Substitutions in a minibinder against an IS66 family transposase

Target, an IS66 family transposase from Chloroflexota (possibly a single domain): MKKSQAVVKAELMAVAEAKIEELLKWQTEQARPTFSEIEAIVLRLREELSIKLVETTVEQTAEASPVPGPRCAECGKEMGYKDQHPKTVTSLVGAVKIERGYYYCGACHRGLFPPGRAAGAAG

Starting binder, 94 residues: SRHERYVALGVEYISNGRVEEFMKLLKGEVRLKEAADILFDAFTSLLLEYFRTGDESVLKAATAALKAAVEIMMERLARLARKALGEEDDDDDQ

In silico complex, binder last:
Amino acid sequence: MKKSQAVVKAELMAVAEAKIEELLKWQTEQARPTFSEIEAIVLRLREELSIKLVETTVEQTAEASPVPGPRCAECGKEMGYKDQHPKTVTSLVGAVKIERGYYYCGACHRGLFPPGRAAGAAG
Amino acid sequence: SRHERYVALGVEYISNGRVEEFMKLLKGEVRLKEAADILFDAFTSLLLEYFRTGDESVLKAATAALKAAVEIMMERLARLARKALGEEDDDDDQ
């Protein structure tokens, strides 16, 4: 589940390219954007990229979805991945949402969320 | 101002396909936060020029400026993460 730097860069560039395409469509509807309008769009794009980057970094360092799965404390068997659940954590850019894996031991009928660790995910 | 001079220089370098040379210059002369600010303003200027002229080569330059800005953002966050782990000296990289 851990993303490489190349994957993170590609995701950020996809956000940037989508925003540029939206801007090009918006330009088709207006003759010429003013400098202030372009500046506002660029500031908004910068904010979106910053939030995405922080969220990705927090998810990568939180061990929210370990592979292999955690060991069951009762029987020692590797627990099976079941689904993803969001958790909101506080970061340098404010509250961001990360995804955590939920794991289940079929033998012991116990589930857990592995602990988060990045960005102070103490919950 | 110094910021404005770098933005103008960035527009010139990037418009001539020399974005990597400009990146090396920025990293040697300003902090990563300032470099990101400069590159986003260069992107803004190039995008405005594209909307004024319709020149596709200017859009290509704007795209290059944006890609460079993203790379700086990633580098800055990587430094902050390493600093949090105690692996690098402090830089004022906010």

The site is a largely nonpolar, helical surface of the target. Helix 3 of the binder lies against target residues including Ile20, Leu23, Leu24, Phe35, Ile38, Val42 and Arg46, while helix 4 meets Lys9, Leu12, Met13, Leu49, Leu53 and Thr57, among others. Every structure and binding outcome here is computed, and none has been measured. Each mutant is made from, and compared with, the running best, initially the starting binder.

(1) F51R replaces binder Phe51, whose ring sits among target Leu23, Leu24, Gln27, Pro33 and Ile38. There is reason to expect that F51R makes binding much weaker. No reliable complex emerges, plausibly because a flexible, charged chain is a poor substitute for a ring in this mostly hydrophobic pocket. Phe51 stays.

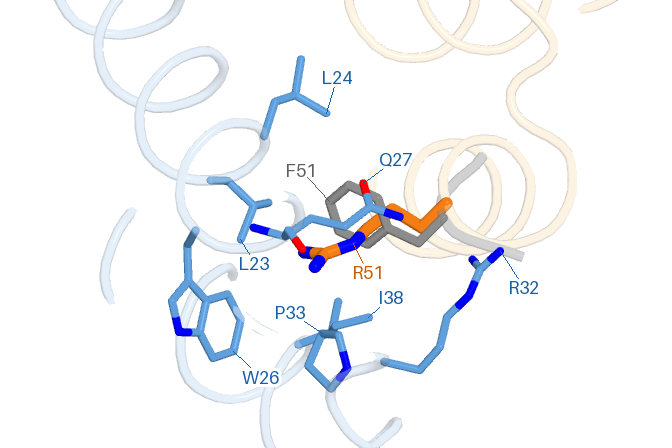
F51R near target Leu23, Leu24, Gln27 and Ile38, with the old side chain gray, the new one orange and target residues blue. Dashes in these pictures mark polar contacts in a single prediction; the text goes by what most predictions agree on, which may be fewer bonds.

(2) F43W enlarges binder Phe43, which touches target Ile20 and Val42. The F43W mutant should, by prediction, bind far less avidly than the running best. Its position on the target cannot be modelled with confidence. Tryptophan is also aromatic, so the likely difficulty is fitting its larger indole ring, and Phe43 is kept.

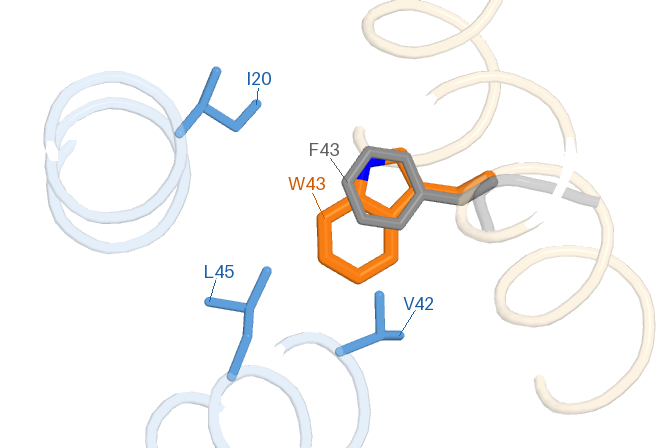
F43W laid onto the earlier design's pose, with target Ile20, Val42 and Leu45.

(3) L80V shortens binder Leu80, a helix 4 residue with no persistent target contact. If we introduce L80V, the prediction is essentially steady binding. Valine also stays clear of the target, which may explain the indifference. Binder Phe43 gains target Leu45 and binder Leu85 gains target Thr61, to no evident benefit, and the substitution is not adopted.

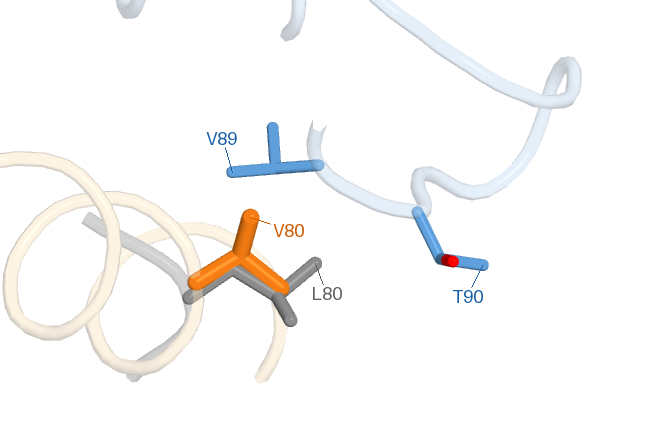
L80V beside target Val89 and Thr90, with the old binder laid onto the new pose.

(4) R52E reverses the charge of binder Arg52, which has a backbone hydrogen bond with target Arg32. For the R52E variant, computed binding probably persists about unchanged. Glu52 makes no lasting contact, while binder Phe43 and Leu59 pick up target Leu45 and Leu24, respectively. The hydrogen bond seems dispensable, or else is offset by these gains. Arg52 remains.

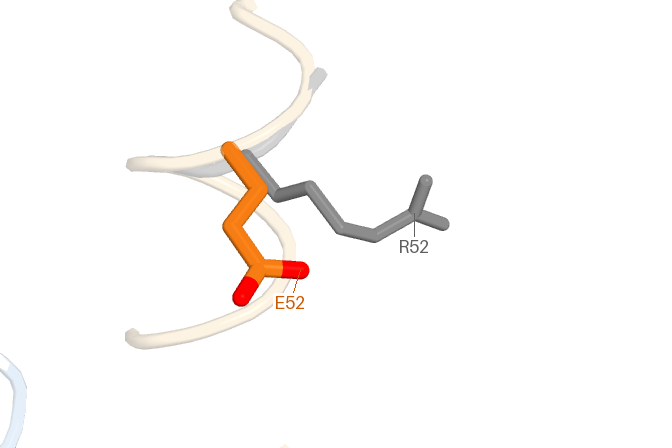
R52E, with the old binder laid onto the new pose and no target residue near enough to draw.

(5) M73E puts an acid in place of binder Met73, which rests against target Leu49 and Ser50. M73E is likely a setback for predicted binding. Glu73 only grazes target Ser50 and Leu53, and binder Leu47 loses target Leu23. Binder Thr63 reaches target Ile20 and binder Lys67 forms a salt bridge with target Glu17, but these do not compensate. A carboxylate presumably pays to shed its water beside leucines, as methionine need not. Met73 stays.

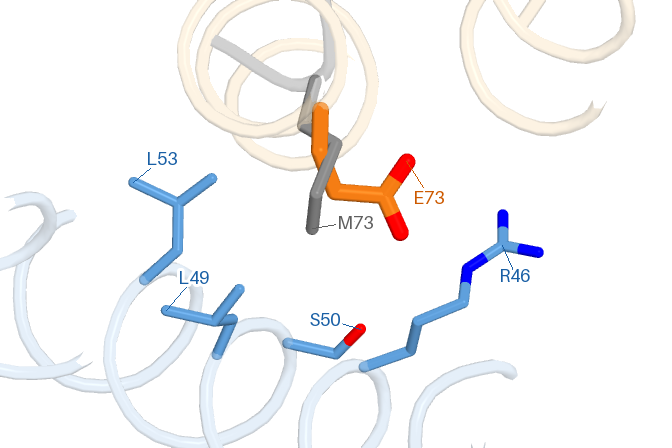
M73E with target Arg46, Leu49, Ser50 and Leu53.

(6) R76Y exchanges binder Arg76, on helix 4 and without a stable target contact, for an aromatic residue. There is reason to expect that R76Y makes binding stronger. Tyr76 leans against Leu92 in a target loop, and the binder shifts. Its Lys33, Thr44 and Leu59 gain target Leu92, Val42 and Leu24, respectively, while its Phe40, Phe51 and Val70 give up target Leu49, Pro33 and Leu12. Covering a leucine with a ring is a plausible source of the gain, although the rearrangement may contribute. This mutant becomes the running best.

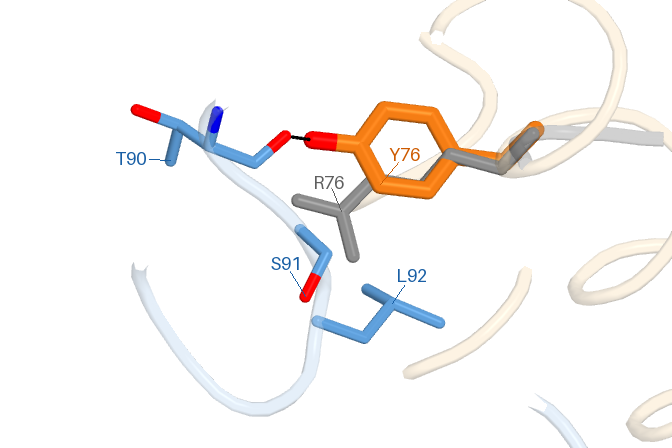
R76Y beside target Thr90, Ser91 and Leu92, with the old binder laid onto the new pose.

(7) Y50Q removes the ring of binder Tyr50, which covers target Leu24. The Y50Q mutant is predicted to bind far less avidly than the running best. Gln50 merely brushes target Leu24 and Gln27. A slender, polar amide probably cannot shield the leucine as a broad aromatic face does, so Tyr50 is retained.

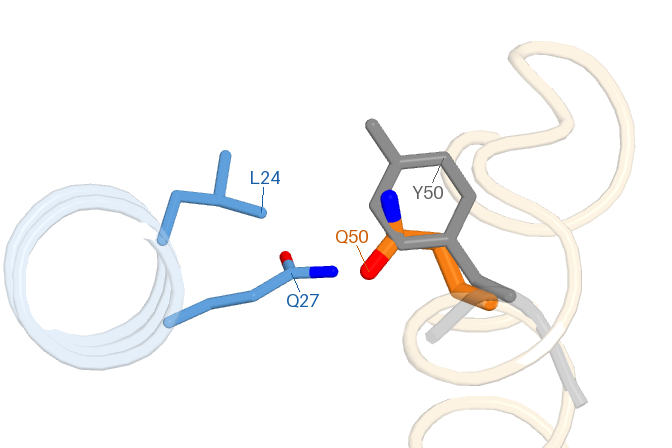
Y50Q near target Leu24 and Gln27, with the old binder laid onto the new pose.

(8) T44F places a larger side chain at binder Thr44, which now touches target Val42. If we introduce T44F, what we expect is tighter binding. Phe44 keeps Val42 and also reaches target Phe35, Ile38 and Glu39. The ring appears to fill a mostly nonpolar space that threonine is too short to occupy. The running best is now R76Y+T44F.

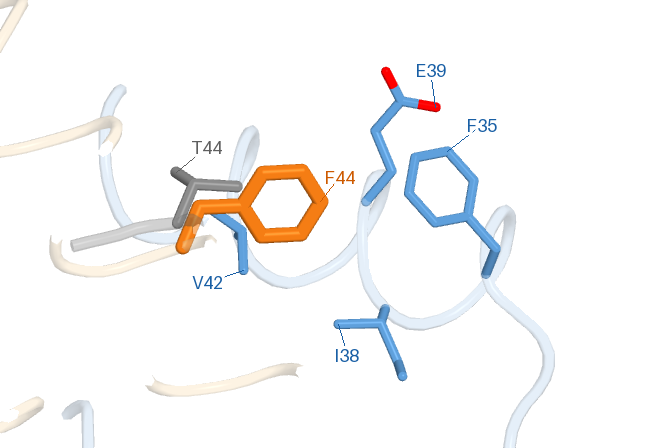
T44F with target Phe35, Ile38, Glu39 and Val42.

(9) F51R is made in this new background, where binder Phe51 contacts target Leu23, Gln27 and Ile38. For the F51R variant, predicted binding probably deteriorates sharply. Once again no dependable binding mode is found. The rings added at positions 44 and 76 apparently cannot make up for a charge in this pocket, and Phe51 is kept.

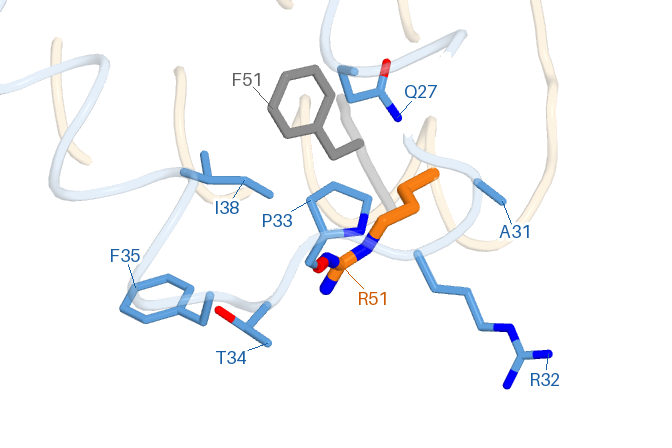
F51R with target residues including Gln27, Pro33, Phe35 and Ile38.

(10) M74N substitutes a short amide for binder Met74, which lies along target Lys9 and Leu12. M74N is likely a severe setback for modelled binding. The prediction fails to settle on a credible complex. Methionine can nestle against both the leucine and the hydrocarbon stem of the lysine, whereas asparagine is polar, shorter and less favorable in a helix. Any of these differences could matter, and Met74 stays.

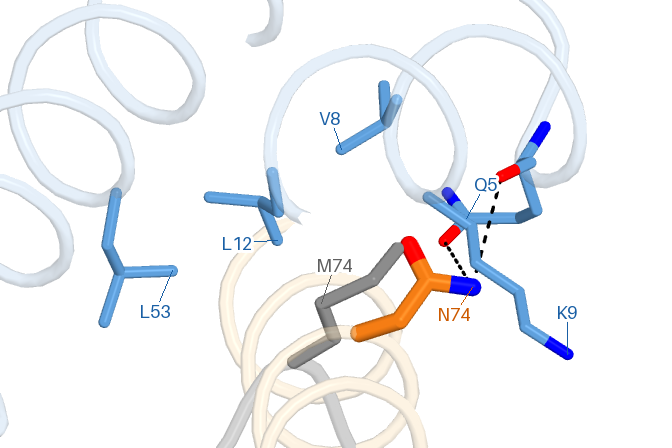
M74N with target Gln5, Val8, Lys9, Leu12 and Leu53.

(11) F44R changes binder Phe44, which spans target Phe35, Ile38, Glu39 and Val42. There is reason to expect that F44R makes binding weaker. Arg44 holds only Val42, as threonine did, and forms no salt bridge with Glu39. This suggests that the position rewards nonpolar bulk more than length or charge. Phe44 remains.

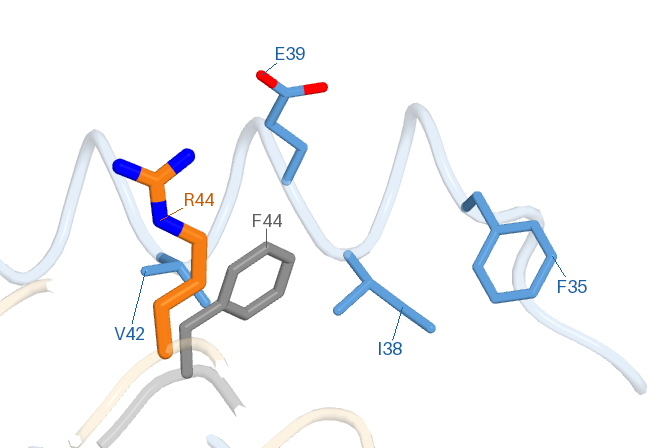
F44R with target Phe35, Ile38, Glu39 and Val42.

(12) L is substituted for F in F51L, giving an aliphatic side chain where binder Phe51 meets target Leu23, Gln27 and Ile38. The F51L mutant should, by prediction, bind much less avidly than the running best. Like the arginine mutants, it yields no trustworthy placement. Since leucine is uncharged and hydrophobic, charge cannot be the whole explanation at this position, and the pocket probably needs the size and flat shape of the ring. Phe51 is retained.

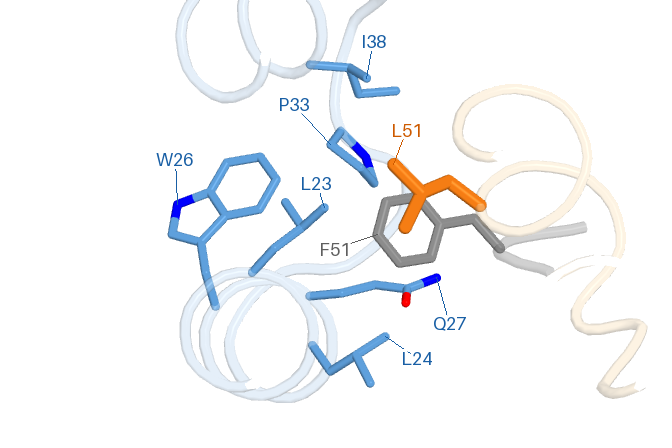
F51L with target Leu23, Leu24, Trp26, Gln27, Pro33 and Ile38.

(13) A69F enlarges binder Ala69, a helix 4 residue that makes no consistent contact with the target. If we introduce A69F, the model points to tighter binding. Phe69 settles against target Arg46 and Leu49, while binder Leu77 loses a contact with target Ser91. The ring probably bridges a gap that alanine leaves open, and an aromatic face suits both a leucine and an arginine side chain. The running best becomes R76Y+T44F+A69F.

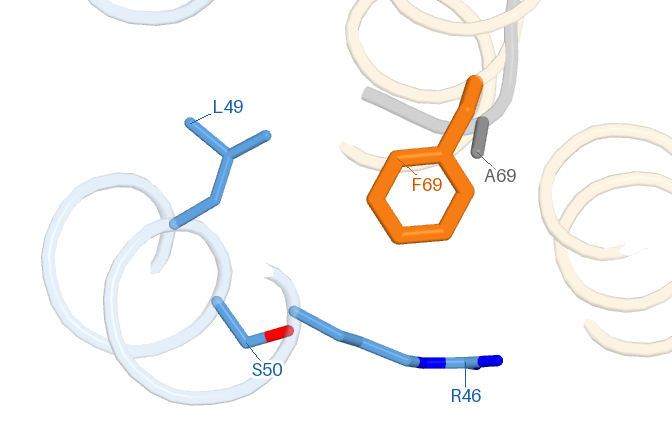
A69F with target Arg46, Leu49 and Ser50.

(14) D89T removes the charge of Asp89, a binder loop residue that lies against target Arg117. For the D89T variant, computed binding probably stays about the same. Thr89 has no lasting partner, and binder Leu85 parts from target Thr61. These peripheral contacts seem to contribute little. The running best is unchanged.

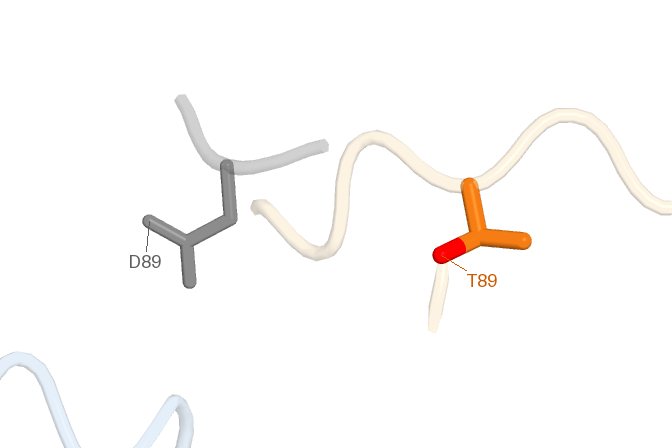
D89T, with the old binder laid onto the new pose and no target residue within drawing range.

(15) L77V trims binder Leu77, which meets target Leu53, Val54 and Thr57. L77V is likely a step backward in predicted binding. Val77 touches the same residues, so its contacts alone do not explain the result. Elsewhere, binder Met74 gains target Leu53, binder Leu85 loses target Thr61, and binder Lys33 comes close to the similarly charged target Arg46. A shorter, β-branched side chain may fit less snugly or suit the helix less well. Leu77 stays.

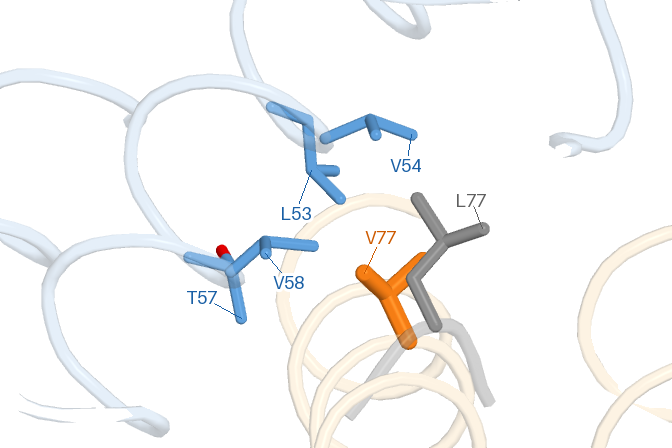
L77V with target Leu53, Val54, Thr57 and Val58.

(16) Y50P introduces proline into helix 3 at binder Tyr50, the residue lying over target Leu24. There is reason to expect that Y50P makes binding much weaker. Pro50 keeps no regular contact with the target. As with glutamine, the loss of cover for Leu24 is a likely cause, and proline may also distort the helix. Tyr50 is kept.

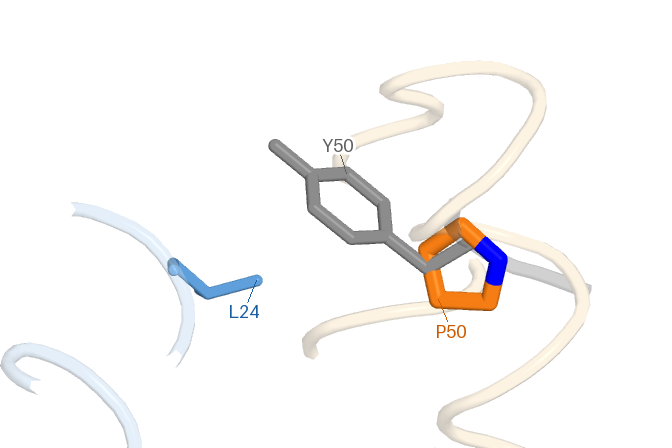
Y50P with target Leu24.

(17) L85I moves the branch point of binder Leu85, which touches target Thr61 and Ile98. The L85I mutant is predicted to bind about as well as the running best. Ile85 keeps Thr61 but not Ile98, suggesting that this end of helix 4 tolerates a change of shape. Binder Lys33 again approaches target Arg46, here without an evident penalty, which makes that approach a doubtful explanation for the L77V result. Leu85 remains.

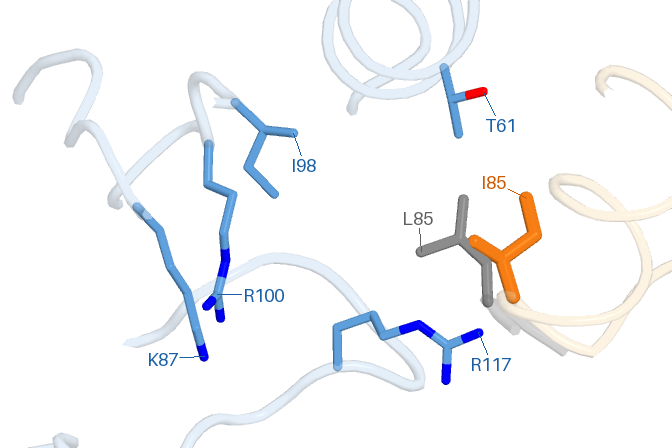
L85I with target Thr61, Lys87, Ile98, Arg100 and Arg117.

The best design overall is R76Y+T44F+A69F, which is predicted to bind far better than the starting binder and has a confidently modelled interface.

Final binder: SRHERYVALGVEYISNGRVEEFMKLLKGEVRLKEAADILFDAFFSLLLEYFRTGDESVLKAATAALKAFVEIMMEYLARLARKALGEEDDDDDQ

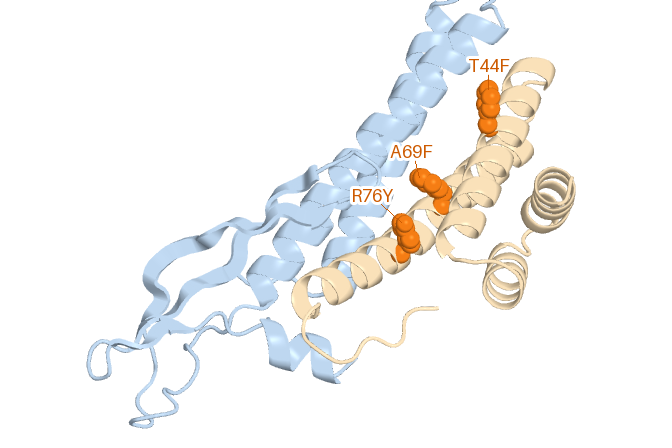
The final complex, with the target pale blue, the binder pale orange and the side chains that differ from the start as orange spheres.

Against this target, the predictions favor broad aromatic and nonpolar coverage. On binder helix 3, they call for phenylalanine at 51 against target Gln27 and Ile38, tyrosine at 50 over target Leu24, and phenylalanine at 43 beside target Ile20. On helix 4, they prefer methionine at 73 and 74, facing target Leu53 and Leu92 and target Lys9 and Leu12, respectively, and leucine at 77 against target Leu53, Val54 and Thr57. The predicted gains come from rings placed where the original side chain touches little or nothing: binder Phe44 by target Phe35 and Val42, binder Phe69 by target Arg46 and Leu49, and binder Tyr76 by target Leu92.

Salt bridges join binder Asp37, Lys67 and Glu71 to target Arg46, Glu17 and Lys9, respectively, but no mutant tests them directly. Binder positions 52, 80, 85 and 89 tolerate the substitutions tried. The predictions argue against charge at binder positions 44, 51 and 73, amides at 50 and 74, and proline at 50. They also show that hydrophobicity is not enough without fit, since tryptophan at 43, leucine at 51 and valine at 77 are all disfavored.